A proline at the start of a short helix marks the site studied here on a ThiS family protein from Sporomusa, and around it lie exposed isoleucines, acidic side chains and a loop. The binder was an antibody Fv, numbered sequentially along each chain. All structures and binding effects were computed with a model, and none was measured.

Target sequence: MVLEVRLFATLRNYFPDKPGGVLSMEAAEGSTIDELIARLPLNPDEIKIIMVNGVQAQPGQALKSGDRVGLFPPVGGG

Starting heavy and light chains: VH: EVQLVESGGGLVQPGGSLRLSCAASGLTLSSSFMSWVRQAPGKGLEWVSVFTNNGKAYNADSVKGRFTISRDNSKNTLYLQMNSLRAEDTAVYYCARGKNISIFDVWGQGTTVTVSS VL: DIQMTQSPSSLSASVGDRVTITCRASQSKGGSRNWYQQKPGKAPKLLIYAASDLESGVPSRFSGSGSGTDFTLTISSLQPEDFAIYYCQEFYFSSKTYTFGPGTKVDIK

Folding the sequences together gives this model.
Amino acid sequence: MVLEVRLFATLRNYFPDKPGGVLSMEAAEGSTIDELIARLPLNPDEIKIIMVNGVQAQPGQALKSGDRVGLFPPVGGG
Amino acid sequence: EVQLVESGGGLVQPGGSLRLSCAASGLTLSSSFMSWVRQAPGKGLEWVSVFTNNGKAYNADSVKGRFTISRDNSKNTLYLQMNSLRAEDTAVYYCARGKNISIFDVWGQGTTVTVSS
Amino acid sequence: DIQMTQSPSSLSASVGDRVTITCRASQSKGGSRNWYQQKPGKAPKLLIYAASDLESGVPSRFSGSGSGTDFTLTISSLQPEDFAIYYCQEFYFSSKTYTFGPGTKVDIK
């Protein structure tokens, strides 16, 4: 399956050559959000909010083809 | 050749302290996710602690406040400081590397810690 | 707390048999799902990661699949070197924790 992943704010710095911080990622059908994130070079504490199709993701949420995943860092001084 | 070699295991009394070392060759620890995983005699695997490539530590609840994972980049060596040891801490302790946070794709041979009076 | 079970806990099989091991988490959501092999006196070895991806150098007779909180390891034709203990493992991004299953012993019949 193919997924769109969008990195927001400072997370875009991990992929400076990707316009708007947007990636196309392949994963096996029924992959979890945890499995998708683990393939990225991100440290776990750098992600505060995970959105799937505009809705905050549940922990371990299963993904399907065409899902749009948004990754947001902590805001403020934290 | 990628290799992890643990050392520092031994016999220690309850309440005692011990520091384990894991020397790495063929890989750079500062670019890896490094963990300690233990196995009690005749039992399964239990994750203990992880040190991320950017210097954050996460610990299993069973060892929080007692064990501290750390890394010395100049020696390419991972450490586990174990304080307030208990009989249930008796195990073989493996050093393990993950190329991502979720897995353990390189393992050492283990070092044995026995906590007994 | 998240507990994992493995089914069966042990089995006896012959060379050439097809073997399936199932791992189940106690939560309704899964994590990042992986499989390891451990032979006596040796460290574990990664076989499968992300439920179905084969680790480099692992024979193609090993395969994995996942469904919800359940995931399976299949050995399509058991070989003499495959007699070992198999552990499932999950990593949970939200809690930054790892959980192993209790293991499945595969013995020669």
């Amino acid at each position: 399956m193919v997924l769109e992943v969008r990195l927001f704010a400072t997370l875009r710095n991990y992929f400076p050559d990707k316009p708007g911080g947007v990636l196309s990622m392949e994963a096996a059908e029924g992959s979890t959000i945890d499995e998708l994130i683990a393939r990225l070079p991100l440290n776990p504490d750098e992600i505060k909010i995970i959105m799937v199709n505009g809705v905050q993701a549940q922990p371990g949420q299963a993904l399907k083809s065409g899902d749009r995943v948004g990754l947001f860092p902590p805001v403020g001084g934290g | 050749e990628v290799q992890l070699v643990e050392s520092g295991g031994g016999l220690v009394q309850p309440g005692g302290s011990l520091r384990l070392s894991c020397a790495a060759s063929g890989l750079t620890l500062s670019s890896s996710f490094m963990s300690w995983v233990r196995q009690a005699p005749g039992k399964g695997l239990e994750w203990v602690s992880v040190f991320t490539n950017n210097g954050k530590a996460y610990n299993a609840d069973s060892v929080k406040g007692r064990f501290t994972i750390s890394r010395d980049n100049s020696k390419n060596t991972l450490y586990l400081q174990m304080n307030s040891l208990r009989a249930e801490d008796t195990a073989v302790y493996y050093c393990a590397r993950g190329k991502n946070i979720s897995i353990f794709d390189v393992w050492g041979q283990g070092t044995t810690v026995t906590v007994s009076s | 707390d998240i507990q994992m079970t493995q089914s069966p806990s042990s089995l006896s099989a012959s060379v050439g048999d097809r073997v399936t091991i199932t791992c189940r988490a106690s939560q309704s959501k899964g994590g990042s799902r992986n499989w390891y092999q451990q032979k006596p006196g040796k460290a574990p070895k990664l076989l499968i990661y992300a439920a179905s991806d084969l680790e480099s150098g692992v024979p193609s007779r090993f395969s994995g699949s996942g469904s919800g909180t359940d995931f399976t390891l299949t050995i399509s034709s058991l070989q003499p070197e495959d007699f070992a203990i198999y552990y499932c493992q999950e990593f949970y991004f939200s809690s930054k924790t790892y959980t192993f299953g209790p293991g499945t012993k595969v013995d020669i019949k």

The first variant combined light-chain G31→A and S94→W. The glycine had made a backbone hydrogen bond to target T32, while the serine only grazed target D34 and P59. Predicted binding rose sharply, and the variant became the current lead. W94 hydrogen-bonded to D34 and lay against target I37, P44, I47 and I50, whereas A31 merely brushed target E35. The heavy chain also gained contacts at target R39 and P41. An indole suits a hydrophobic patch with an acidic rim, although this comparison could not divide the credit between the changes.

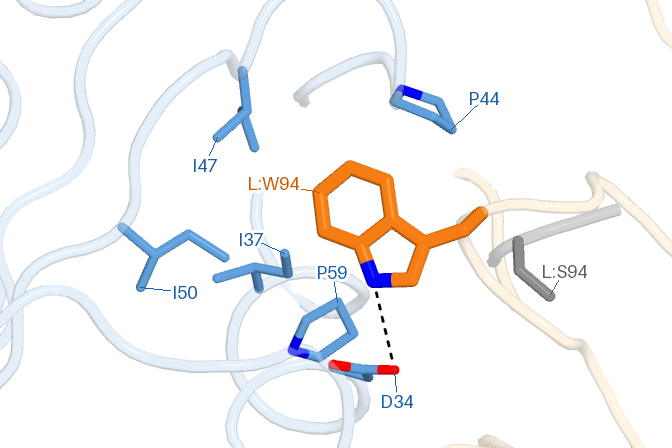
Light-chain S94→W near target D34, I37, P44, I47 and I50, with the old binder overlaid on the new pose (old side chain gray, new orange, target blue). The close-ups each come from a single predicted structure, whose polar contacts are dashed; some don't hold up in repeat predictions, and the text doesn't count them.

Light-chain F93→W enlarged a residue that rested against target I37, A38, P44 and I47. The variant's modelled affinity decreased. Tryptophan additionally reached target L42 and N43, but heavy-chain Y58 and light-chain K96 lost their polar bonds to target D45. The larger ring may have disturbed its neighbours.

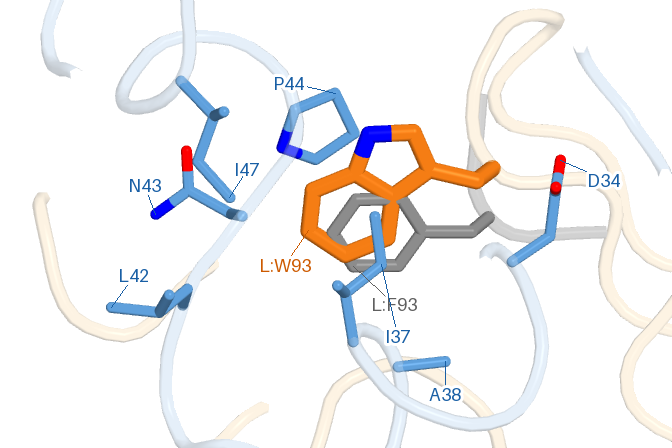
Light-chain F93→W among target I37, A38, L42, N43, P44 and I47.

Light-chain F93→L placed a smaller residue against the same surface. Binding was expected to increase, and this variant became the current lead. Leucine kept I37, A38 and P44, exchanging I47 for D34. Light-chain A31 now met D34, light-chain R33 formed a salt bridge with E35, and heavy-chain N54 reached target E46. A compact hydrophobic side chain probably fitted more easily beside W94.

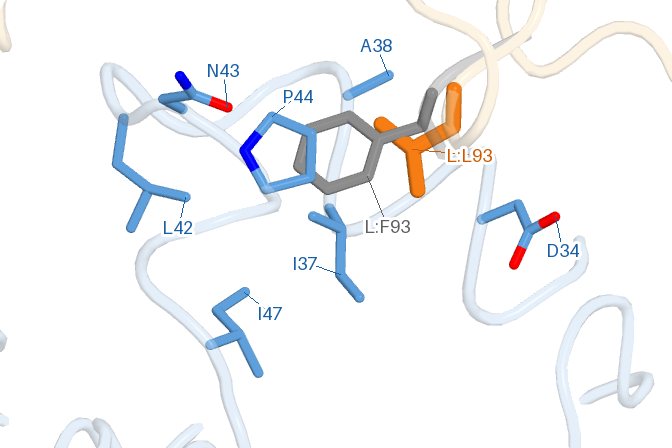
Light-chain F93→L among target D34, I37, A38, P44 and I47.

Heavy-chain N54→K replaced an asparagine that hydrogen-bonded to target N43 and touched E46. Predicted binding was diminished. Lysine contacted target Y14 and E46 without forming a salt bridge, and both it and heavy-chain Y58 lacked a bond to N43. The short amide appeared to be the better partner for the target's asparagine.

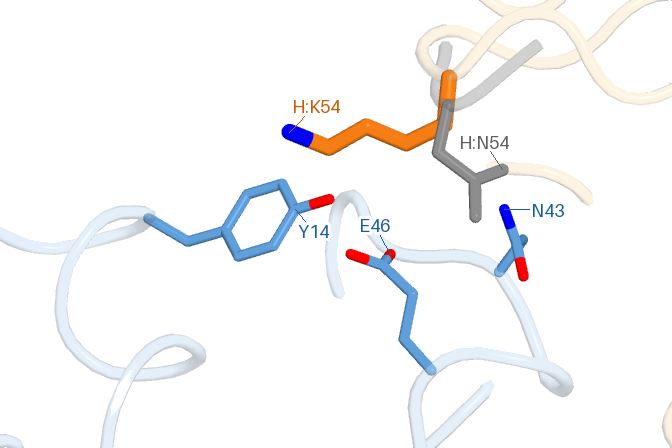
Heavy-chain N54→K beside target Y14, N43 and E46.

Light-chain A50→L altered a residue with no consistent target contact in the current lead. Computationally, the variant bound far less favorably, and no reliable pose emerged. The contacts did not explain this, although A50 had touched target E35 in the starting design and may have had little room to grow.

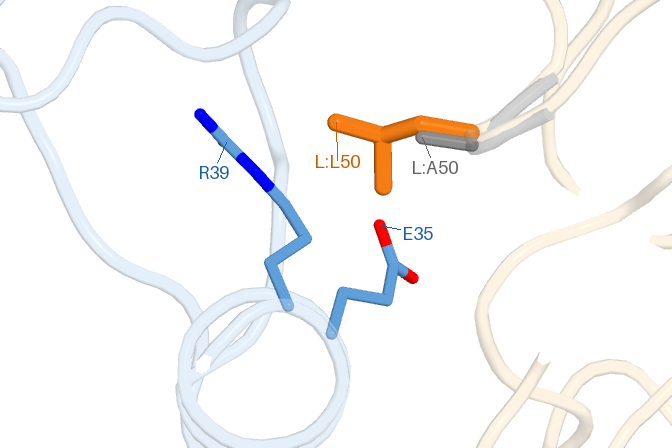
Light-chain A50→L near target E35 and R39, with the variant overlaid on the earlier design's pose.

Light-chain W94→I removed the indole that bonded to target D34 and covered I37, P44 and I50. Introducing it greatly decreased the predicted affinity. Isoleucine made no lasting contact with the target, suggesting that hydrophobicity was insufficient without the reach and hydrogen-bond donor of tryptophan.

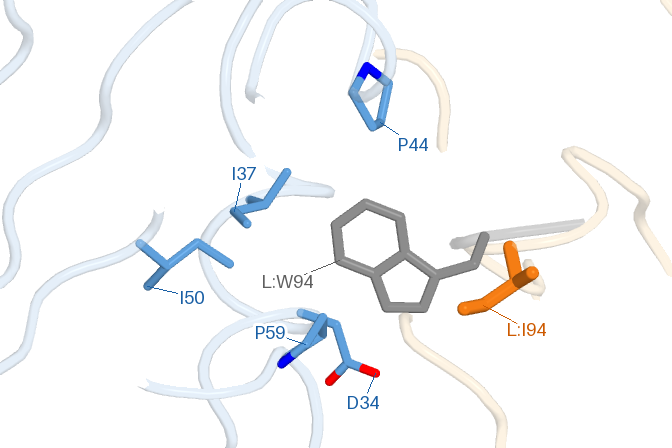
Light-chain W94→I with target D34, I37, P44 and I50.

Heavy-chain F33→Y added a hydroxyl to a ring lying against target P41 and L42. Binding dropped in the model. Tyrosine hydrogen-bonded to the backbone of the P41–N43 loop, but heavy-chain N53 lost its own bond to P41, and N54 lost close contact with N43 and E46. The new bonds, including several elsewhere, apparently did not compensate for the disrupted arrangement.

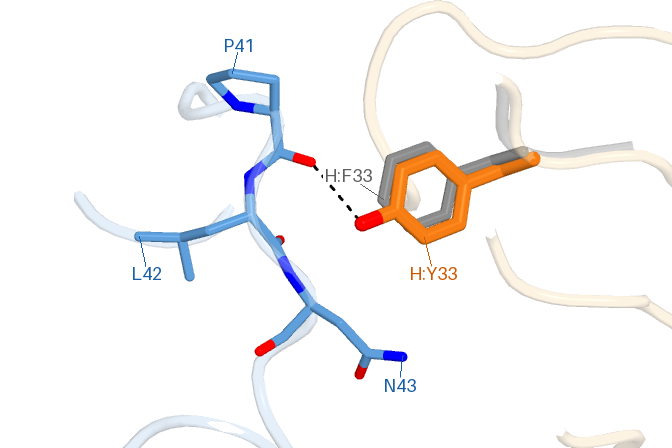
Heavy-chain F33→Y against target P41, L42 and N43.

Heavy-chain Y58→F was paired with light-chain A31→G. The tyrosine had hydrogen-bonded to target N43 and D45, and the alanine had touched D34. Computed affinity decreased steeply. F58 only skimmed D45, G31 only skimmed E35, and light-chain W94 lost I37. Removing the hydroxyl was a plausible cause, but its effect could not be separated from that of the glycine.

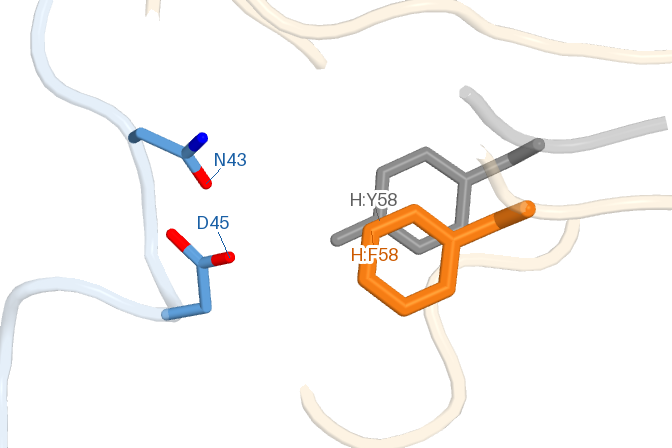
Heavy-chain Y58→F beside target N43 and D45.

Heavy-chain T52→I changed a residue resting on target N43. Binding was expected to fall below that of the current lead. Isoleucine retained the contact, yet heavy-chain N53 lost its bond to P41, and N54 drew away from N43 and E46. The bulkier, nonpolar side chain may have crowded this polar corner.

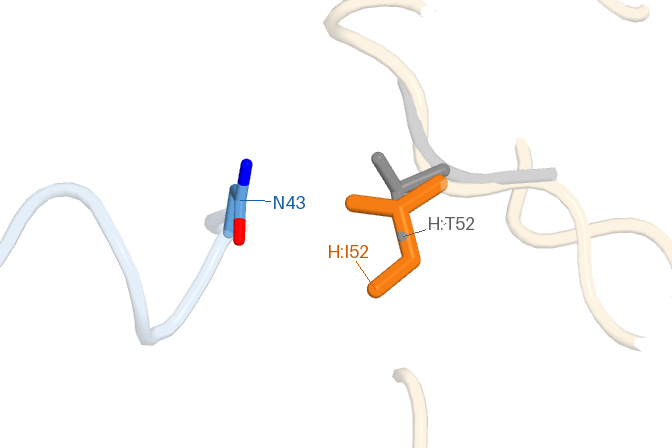
Heavy-chain T52→I beside target N43.

Light-chain L93→W and W94→S together shifted the tryptophan back by one position. The original pair had covered target D34, I37, A38, P44 and I50. Predicted binding was greatly diminished, and the model could not place the binder with confidence. Tryptophan at 93 apparently could not substitute for tryptophan at 94, though either change might have contributed.

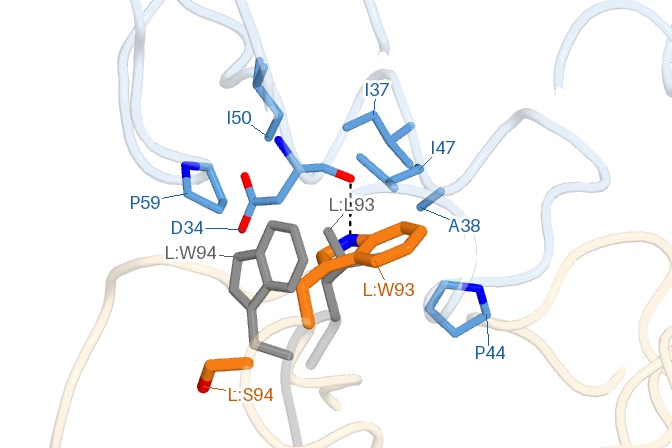
Light-chain L93→W and W94→S with target D34, I37, A38, P44, I47 and I50.

Heavy-chain N54→Y again replaced the amide contacting target N43 and E46. Computationally, this variant compared very unfavorably with the current lead. Tyrosine touched only target Y14, and light-chain W94 lost P44. As with lysine, a longer side chain reached Y14 at the expense of the N43 bond, which seemed the more valuable interaction.

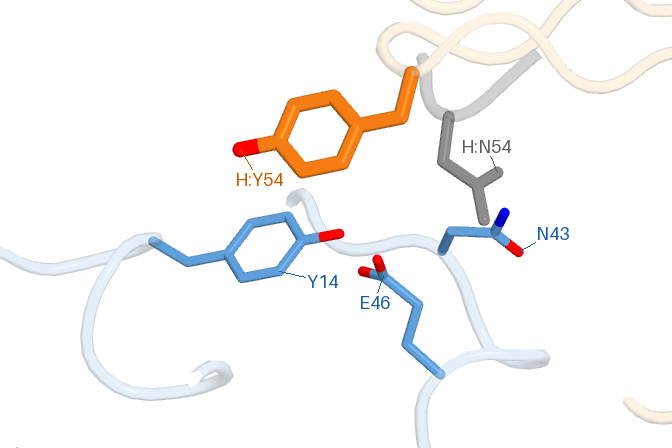
Heavy-chain N54→Y near target Y14, N43 and E46.

Light-chain L93→E put a charge where leucine had met target D34, I37, A38 and P44. The change reduced predicted affinity by a large margin. Glutamate kept contact with D34 and P44 but brought like charges together, and light-chain W94 lost its hold on D34 and I37. Repulsion and poorer hydrophobic cover probably both contributed.

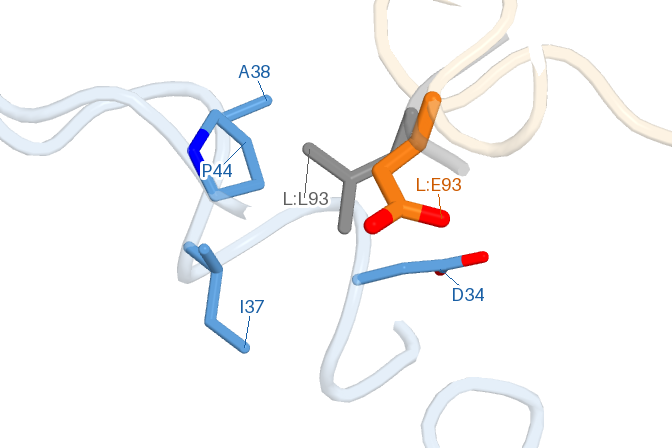
Light-chain L93→E among target D34, I37, A38 and P44.

Light-chain A31→G and L93→W were combined, altering the alanine against target D34 and the leucine over D34, I37, A38 and P44. Modelled binding dropped sharply. The pose shifted, with G31 bonding to target T32 and W93 extending toward L42, N43 and I47, while heavy-chain F33 and N53 lost their contacts with the P41 loop. This was consistent with excess bulk at 93, although the glycine may have shared responsibility.

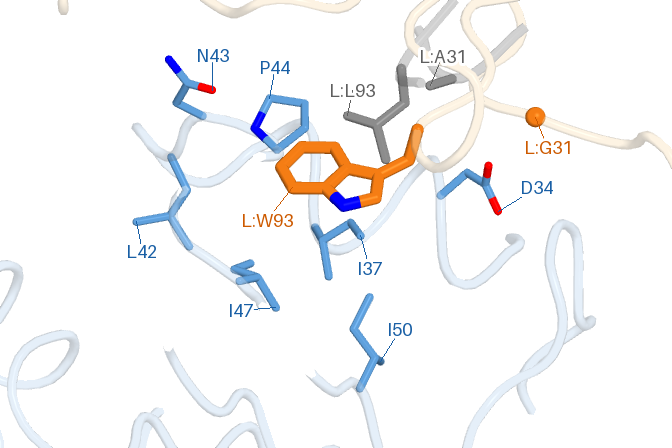
Light-chain L93→W and A31→G with target D34, I37, L42, N43, P44 and I47.

Heavy-chain F33→L removed the aromatic ring from target P41 and L42. The variant's predicted affinity decreased markedly. Leucine touched P44 instead, the binder shifted, and the bonds from heavy-chain N53 to P41 and Y58 to N43 disappeared. Considered alongside the tyrosine variant, this suggested that an unsubstituted ring best seated the heavy chain on the loop.

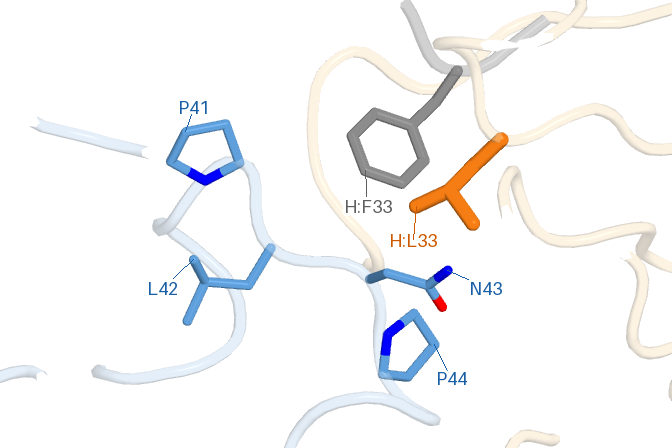
Heavy-chain F33→L near target P41, L42, N43 and P44.

Heavy-chain F33→I was combined with light-chain A31→R, replacing the ring on target P41 and L42 and the methyl group beside D34. Binding was expected to decrease greatly, and no dependable pose was obtained. Loss of the ring or the bulk of arginine could have been responsible, and no contacts were available to distinguish them.

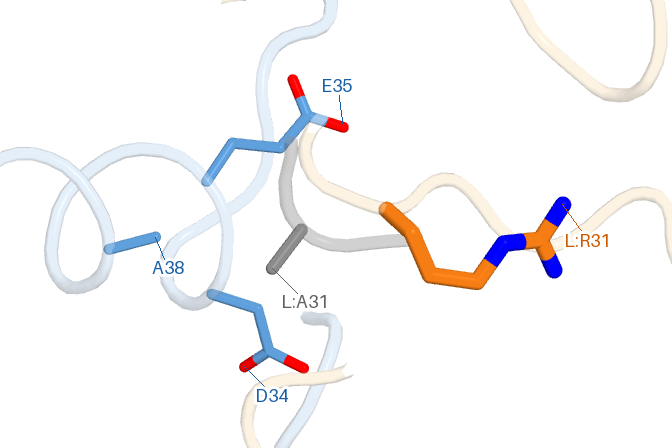
Light-chain A31→R near target D34, E35 and A38, with the variant overlaid on the earlier design's pose.

Light-chain W94→K substituted a cation for the indole spanning target D34, I37, P44 and I50. Predicted binding was diminished. Despite the nearby aspartate, lysine formed no persistent contact. Like isoleucine, it presumably could not reproduce the combination of a broad surface and a well-placed donor.

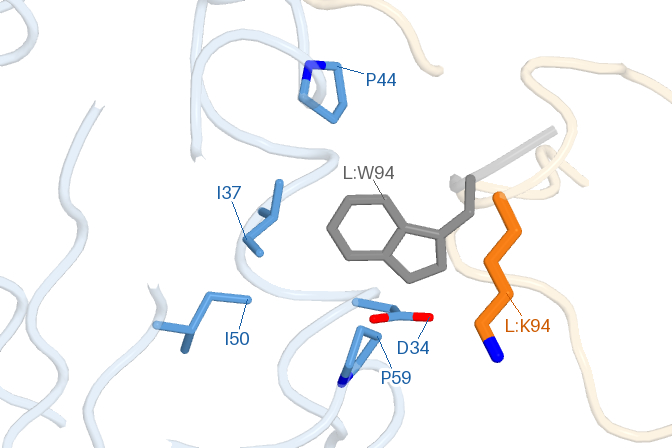
Light-chain W94→K with target D34, I37, P44 and I50.

The best design overall carried light-chain G31→A, F93→L and S94→W, with the heavy chain unchanged. It was predicted to bind far better than the starting design, and its interface was modelled with confidence.

Final sequences: VH: EVQLVESGGGLVQPGGSLRLSCAASGLTLSSSFMSWVRQAPGKGLEWVSVFTNNGKAYNADSVKGRFTISRDNSKNTLYLQMNSLRAEDTAVYYCARGKNISIFDVWGQGTTVTVSS VL: DIQMTQSPSSLSASVGDRVTITCRASQSKGASRNWYQQKPGKAPKLLIYAASDLESGVPSRFSGSGSGTDFTLTISSLQPEDFAIYYCQEFYLWSKTYTFGPGTKVDIK

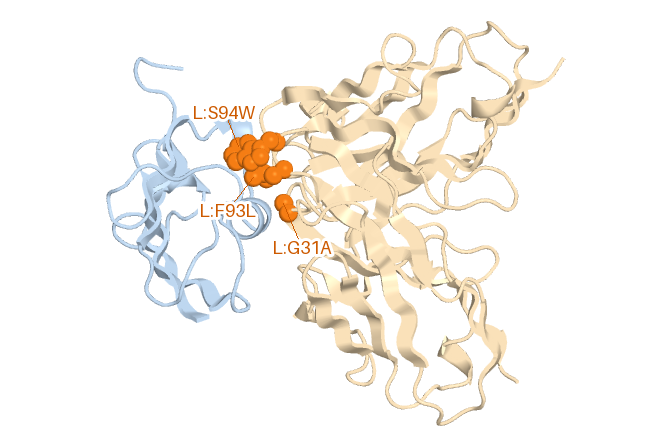
The final complex, with the target pale blue, the binder pale orange and the side chains that differ from the start as orange spheres.

For this target, the predictions favored hydrophobic cover over I37, A38, P44 and I50, bordered by well-placed polar groups. In the light chain, this meant tryptophan at 94, bonding to target D34, beside a compact leucine at 93. Light-chain R33 and K96 paired with target E35 and D45, and alanine at 31 accompanied the gains without being tested alone. In the heavy chain, the predictions favored phenylalanine at 33 against target P41 and L42, with small polar T52 and N54 at target N43. Heavy-chain Y58 bonded to N43 and D45, though its contribution was not isolated. The changes to avoid, according to the model, were replacing light-chain W94 or heavy-chain F33, placing a large ring or an acid at light-chain 93, and enlarging light-chain 50 or heavy-chain 52 and 54. New contacts brought no predicted benefit when they displaced the heavy chain's existing bonds to the P41–D45 segment.